The target is an SMI1 / KNR4 family (SUKH-1) protein from Bacteroidota.

Target sequence: MVSIEFWGENYYGHPPLSEDIVSKAEEILKVKLPASYITLLKLQNGGYTKGFQFPIEQGIIDMDEIPLEQLYGIVLDPSIKSSQNILDSNYLIEEWGLPPDQVLISGNGHWWITLDYRSGKDPKVSFLDMDLNVELVLSETFSDFIERLVPDSSFAGQDFT

Starting binder sequence: DIYEIIEKVSKIKMKVFKILKKLRKMYENGINVEIVAKAIEIVEKILEFLKKLLRYLNRKANQ

All structures and binding effects described here are predicted by computation, and none has been measured in a laboratory.

## Mutant 1

D1H+S10Q+L20I+K51R is expected to reduce affinity relative to the starting design. Lys51, in the binder's second helix, lies against target His110 and forms a salt bridge with target Asp131. Arginine keeps the charge but neither contact. That loss may outweigh new contacts such as a hydrogen bond from binder Gln10 to target Gln70.

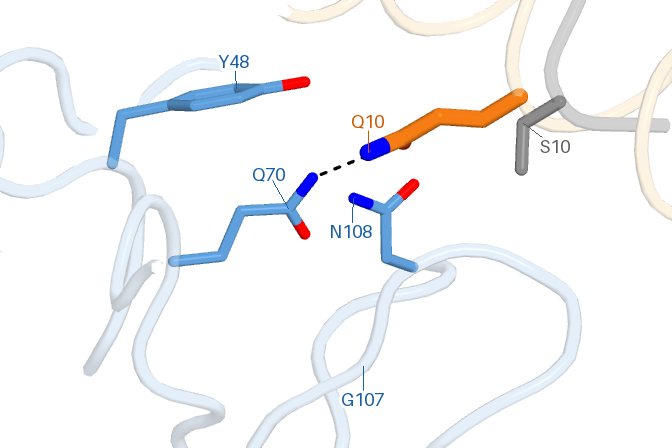
S10Q is shown near target Tyr48, Gln70 and Asn108, with the old side chain gray, the new one orange and target residues blue. In every panel, a dashed line is a polar contact in that particular model; some don't hold up in repeat predictions, and the text doesn't count them.

## Mutant 2

Predicted affinity decreases sharply with Y3D+K13L+K51L+R59Q. In the starting binder, Tyr3 rests on target Glu9, Tyr11 and Tyr48, while Lys13 hydrogen-bonds to target Asn108 and His110. Aspartate lacks the aromatic surface, and leucines cannot reproduce the polar bonds of Lys13 and Lys51. These are plausible costs, although the mutant has no reliable modelled placement.

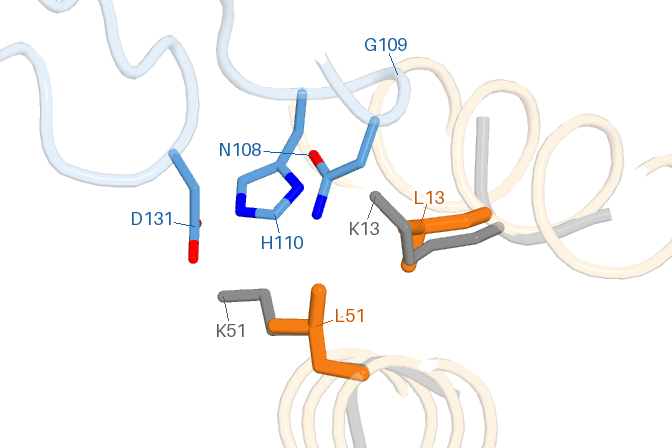
K51L and K13L are overlaid on the earlier design's pose beside target Asn108, His110 and Asp131.

## Mutant 3

D1E+F17Y+L20M is expected to hurt binding. Binder Phe17, in the first helix, sits against target Trp96, His110, Met130 and Asp131, whereas binder Asp1 and Leu20 only graze the target. This makes F17Y the likeliest cause, but the mutant's own contacts are uncertain.

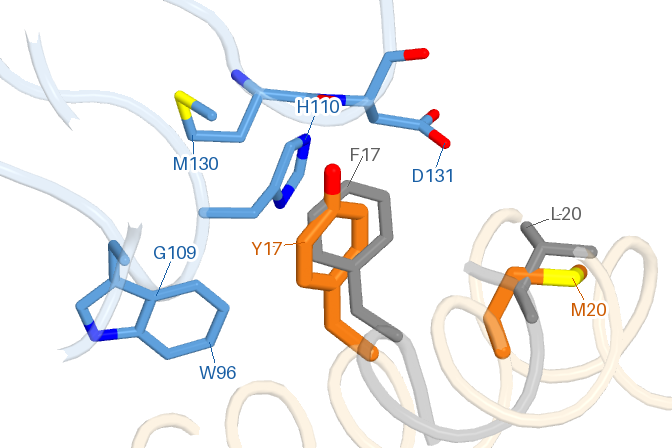
F17Y and L20M appear with target Trp96, His110, Met130 and Asp131.

## Mutant 4

F17Y+R24H+Q63V is expected to reduce affinity greatly. Besides altering Phe17, it replaces binder Arg24, which forms a salt bridge with target Asp131. Histidine is shorter and mostly neutral, so it probably cannot keep that pairing. No dependable binding arrangement emerges to confirm this.

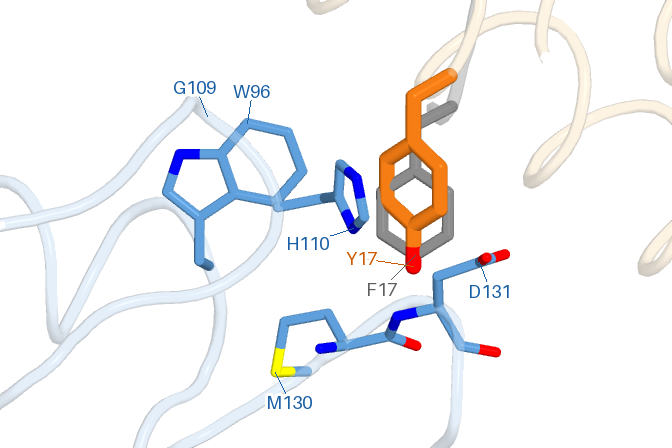
Target Trp96, His110, Met130 and Asp131 are drawn around F17Y.

## Mutant 5

With E4V+F17M+L20K, predicted affinity decreases steeply, and the binder's position becomes uncertain. Binder Glu4 and Leu20 start with only marginal contacts, to target Tyr11 and Asp131 respectively. Flexible methionine may fit the Phe17 site less well than the ring, though the three swaps are not separated.

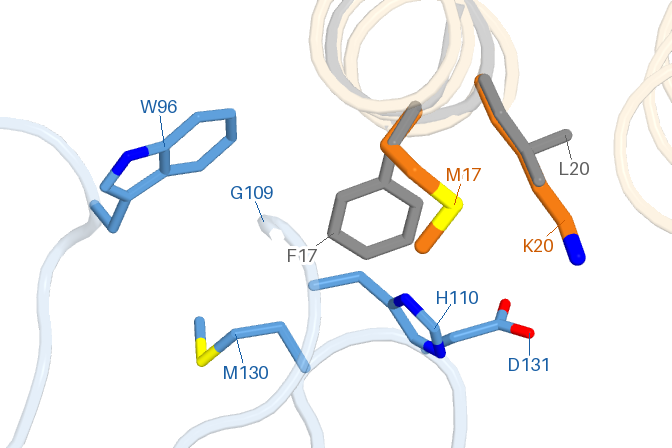
F17M and L20K are superimposed on the earlier pose near target Trp96, His110, Met130 and Asp131.

## Mutant 6

Y3I+E4D+F17W is expected to hurt considerably. Both aromatic contacts of the binder's first helix change: isoleucine removes the ring beside target Tyr11 and Tyr48, and tryptophan may be too bulky beside target Trp96 and His110. Without a trustworthy model of the complex, both explanations remain tentative.

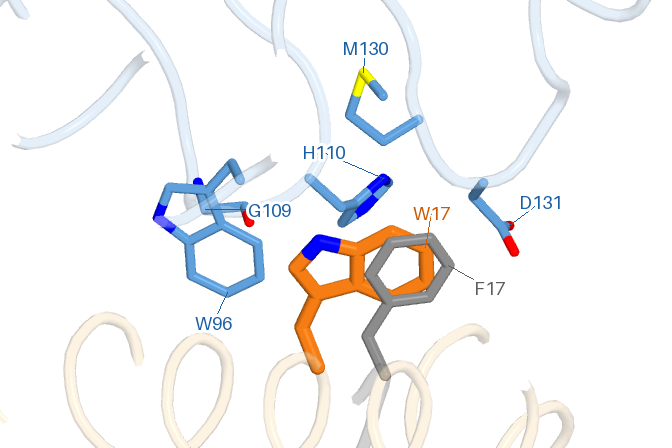
F17W is shown among target Trp96, His110, Met130 and Asp131.

## Mutant 7

A large decrease in predicted affinity follows S10Q+L47F+N58F. Binder Asn58 originally lies against target Glu69, while binder Ser10 and Leu47 make little contact. Phenylalanine offers a carboxylate no hydrogen-bond donor and may be a poor neighbour for it, but the mutant cannot be placed with confidence.

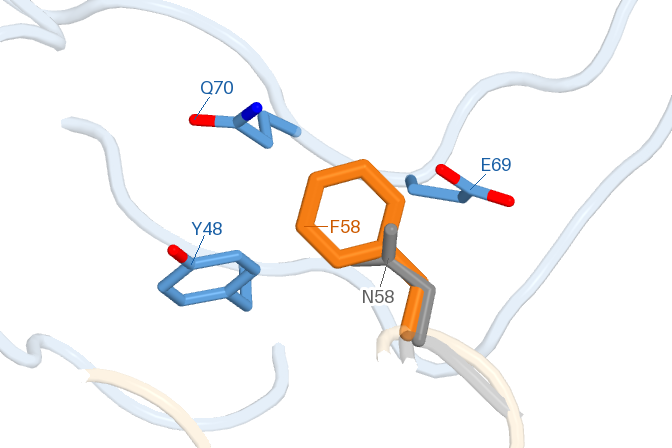
N58F is laid onto the earlier pose beside target Tyr48, Glu69 and Gln70.

## Mutant 8

F17Y alone is expected to reduce affinity greatly. One added hydroxyl is enough to leave the binder without a well-defined placement. The site formed by target Trp96, His110, Met130 and Asp131 may lack room for it, or may bury it without a suitable partner. The starting sequence remains the best design so far.

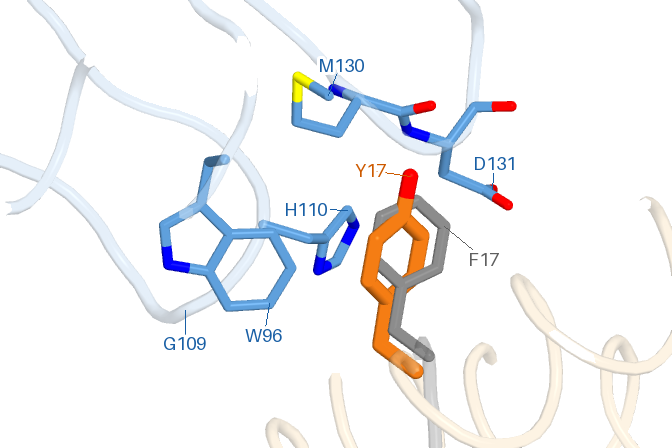
The single swap F17Y appears with target Trp96, His110, Met130 and Asp131.

## Mutant 9

D1S+M14Q+A37G+N58H is expected to enhance affinity. Binder His58 keeps the contact with target Glu69, adds a hydrogen bond to it and reaches target Tyr48, suggesting that a polar ring suits this spot. Binder Gln14 retains methionine's contact with target Gly109 but not Trp96, which binder Lys21 now meets. Ser1 and Gly37 of the binder make no lasting contact. No swap can be credited alone, and all four are carried forward.

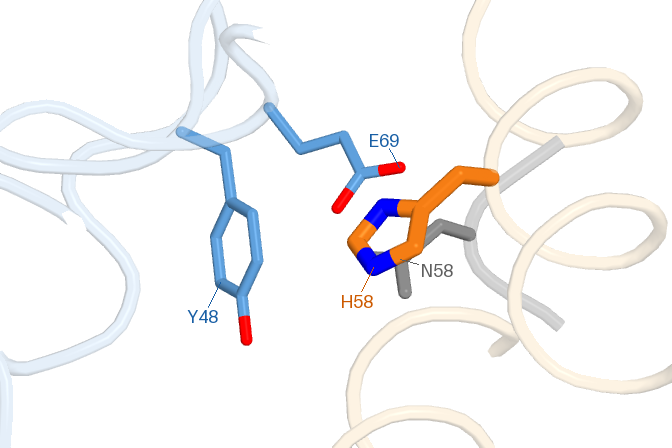
N58H is drawn with target Tyr48 and Glu69.

## Mutant 10

Against the new best design so far, E4R+E48R+K51H+R55Y is expected to hurt badly. Replacing binder Glu48 removes a negative charge near target Asp131, but K51H probably sacrifices the salt bridge to that same residue. Binder Glu4, which rests on target Tyr11, also changes. The resulting complex is too uncertain to distinguish these effects.

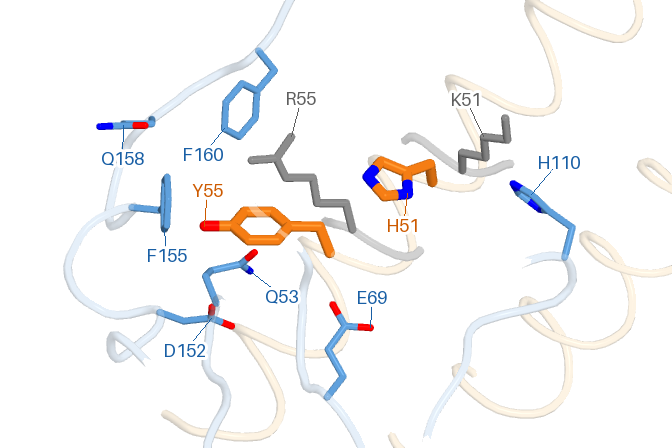
R55Y and K51H are shown with target residues including Gln53, His110, Asp152 and Phe155.

## Mutant 11

Predicted affinity decreases markedly with R24L alone. The salt bridge from binder Arg24 to target Asp131 disappears, and leucine makes no stable contact in its place. Binder Lys21 and Tyr56 also lose touch with target Trp96 and Phe160, respectively. The charge pair seems to secure this end of the first helix.

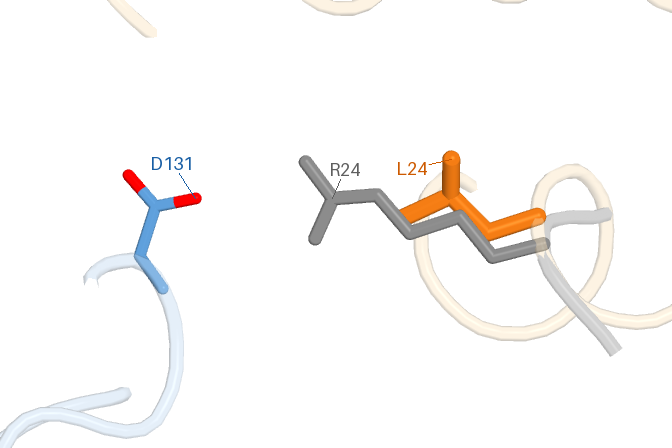
R24L appears beside target Asp131.

## Mutant 12

K21R+E48R+L53M+R55I is expected to reduce affinity. Binder Arg21 stays against target Trp96 and adds a hydrogen bond to its backbone, while E48R removes the like-charge pairing with target Asp131. Both look favorable, and although binder Tyr56 loses its contact with target Phe160, the contacts do not clearly explain the result.

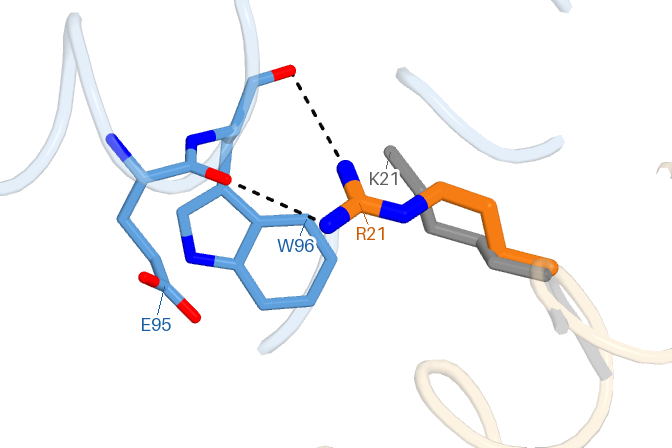
K21R is shown next to target Glu95 and Trp96.

## Mutant 13

Predicted affinity increases with S10T+K21M+N32D. Binder Met21 lies against target Trp96 as lysine does, and an uncharged side chain may suit the indole better. Binder Thr10, like serine, only brushes target Asn108, and binder loop position 32 makes no steady contact either way. Binder Glu7 and Tyr56 actually lose contacts, so the source of the gain is unclear. All three swaps are kept.

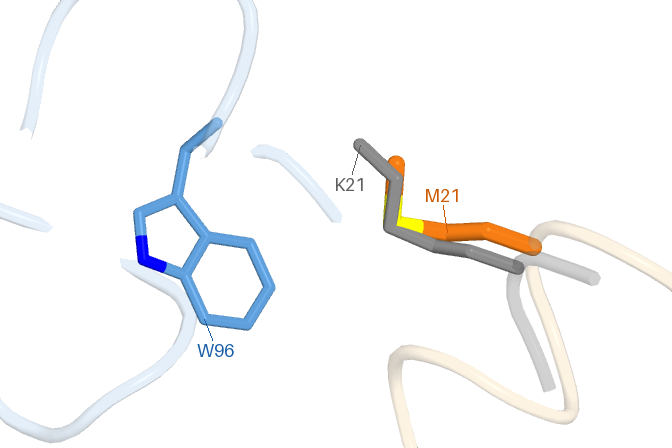
K21M is drawn beside target Trp96.

## Mutant 14

F17V+K18M+N62H leaves predicted affinity essentially unchanged and is not adopted. Binder Val17 still touches target Trp96 and His110 but no longer Met130 or Asp131, and Met18 gives up the binder's salt bridge to target Glu95. Binder His62 stays against target Lys50, adding contact with Gly51 and hydrogen bonds to the Lys50 backbone and Glu69. Gains and losses may cancel.

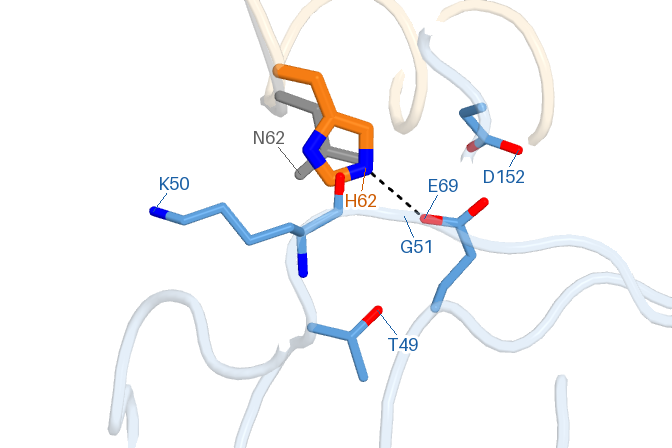
N62H appears with target Lys50, Gly51 and Glu69.

## Mutant 15

K18D is expected to hurt binding. Binder Lys18 lies along target Trp96 and engages target Glu95 through a salt bridge and a backbone hydrogen bond. Aspartate keeps only a faint contact with Trp96. Its shorter reach and reversed charge probably account for the loss, despite new contacts elsewhere with target Tyr48 and Phe160.

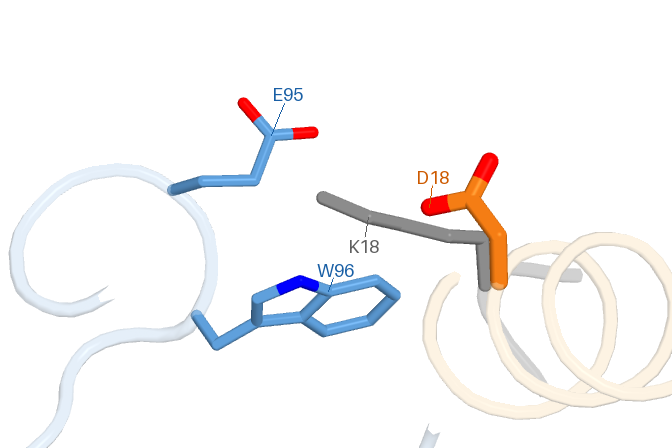
Target Glu95 and Trp96 are shown with K18D.

## Mutant 16

Q14N is expected to enhance affinity and is carried forward. In the best design so far, binder Gln14 touches target Trp96 and Gly109. Asparagine, one methylene shorter, keeps the Trp96 contact and trades Gly109 for a hydrogen bond to the backbone of target Asn108. The shorter chain apparently positions its amide better.

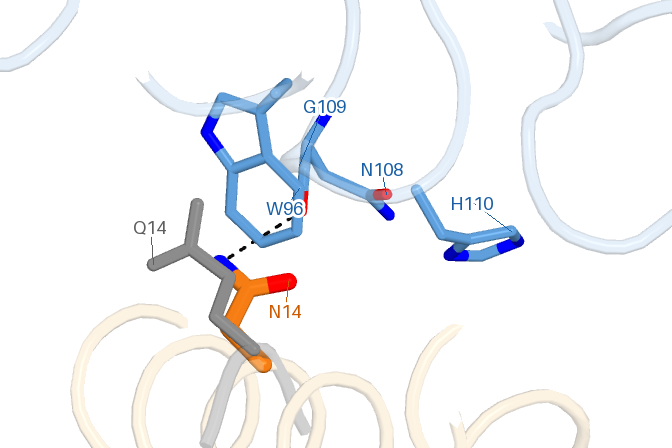
Q14N is shown among target Trp96, Asn108, Gly109 and His110.

## Mutant 17

Y3R+I6L+N14S is expected to reduce affinity substantially. Binder Arg3 forms a salt bridge with target Glu9 and still meets Tyr11 and Tyr48, though perhaps less snugly than an aromatic ring. Binder Ser14 touches target Gly109 but loses Trp96 and the Asn108 backbone bond, while I6L removes a slight contact with target Tyr48. The new charge pair appears unable to compensate.

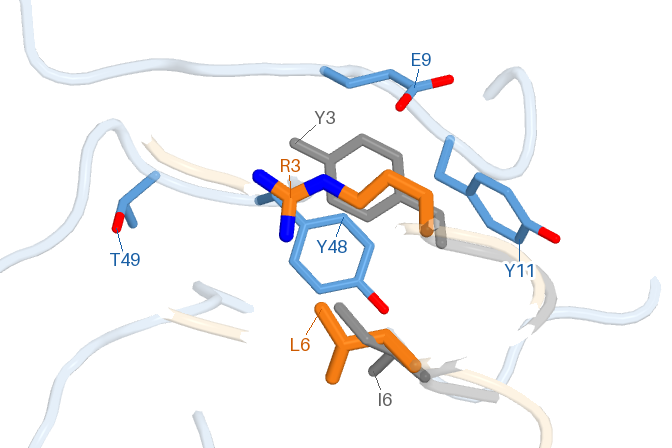
Y3R and I6L appear with target Glu9, Tyr11 and Tyr48.

## Mutant 18

With S1V+Y3N+E7F+K13S, predicted affinity decreases sharply. The swaps remove the binder's Tyr3 ring, the Glu7 carboxylate that hydrogen-bonds to target Tyr11, and the Lys13 amine that reaches target Asn108 and His110. Any of these could matter, and the mutant's binding geometry is unresolved.

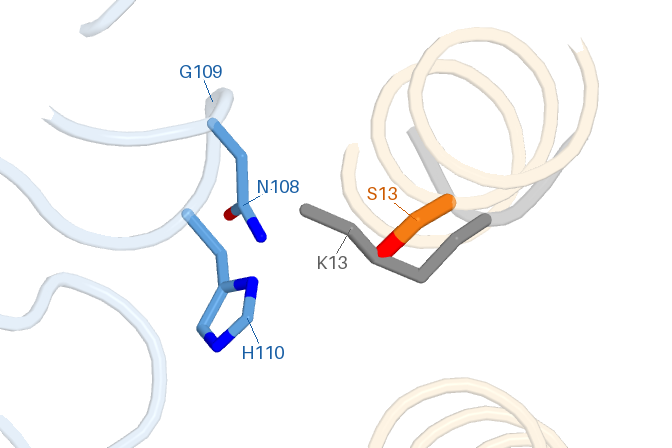
K13S is overlaid on the earlier pose near target Asn108, Gly109 and His110.

## The final design and what the predictions favor

The best design overall is mutant 16, which carries D1S+S10T+M14N+K21M+N32D+A37G+N58H relative to the start. Its predicted binding is far better, and its interface is modelled with confidence.

Final binder sequence: SIYEIIEKVTKIKNKVFKILMKLRKMYENGIDVEIVGKAIEIVEKILEFLKKLLRYLHRKANQ

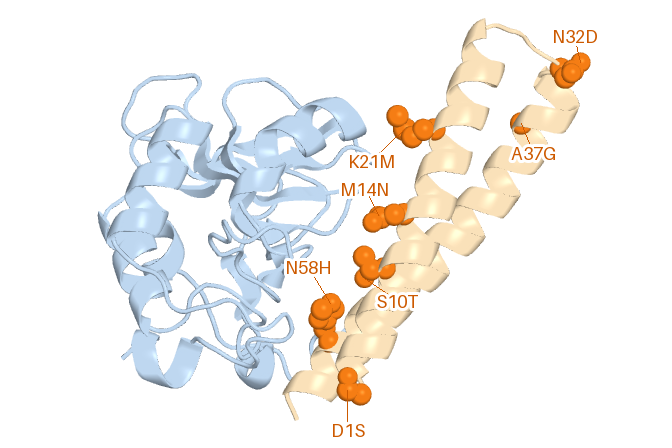
The final complex shows the target in pale blue and the binder in pale orange, with side chains that differ from the start as orange spheres.

The predictions favor a first helix that combines nonpolar packing around target Trp96 and His110 with positive charges facing nearby acids. Single swaps give the clearest support: the binder does better with phenylalanine than tyrosine at 17, with the short amide of Asn14 at the target's Asn108 backbone, and with Lys18 and Arg24 paired to target Glu95 and Asp131.

Evidence from combined swaps is less direct. It favors keeping binder Tyr3 against the target's tyrosines, Lys13 at target Asn108 and His110, and Lys51 at target His110 and Asp131. It also supports nonpolar Met21 beside target Trp96 and the polar ring of His58 beside target Tyr48 and Glu69.

On the binder, the predictions argue against a hydroxyl on the ring at 17, an acid at 18 and leucine at 24. Tryptophan and methionine at 17 occur only in much poorer mutants, whereas valine is tolerated in one combination. An added hydrogen bond or salt bridge does not guarantee higher predicted affinity, particularly when established contacts are lost alongside it.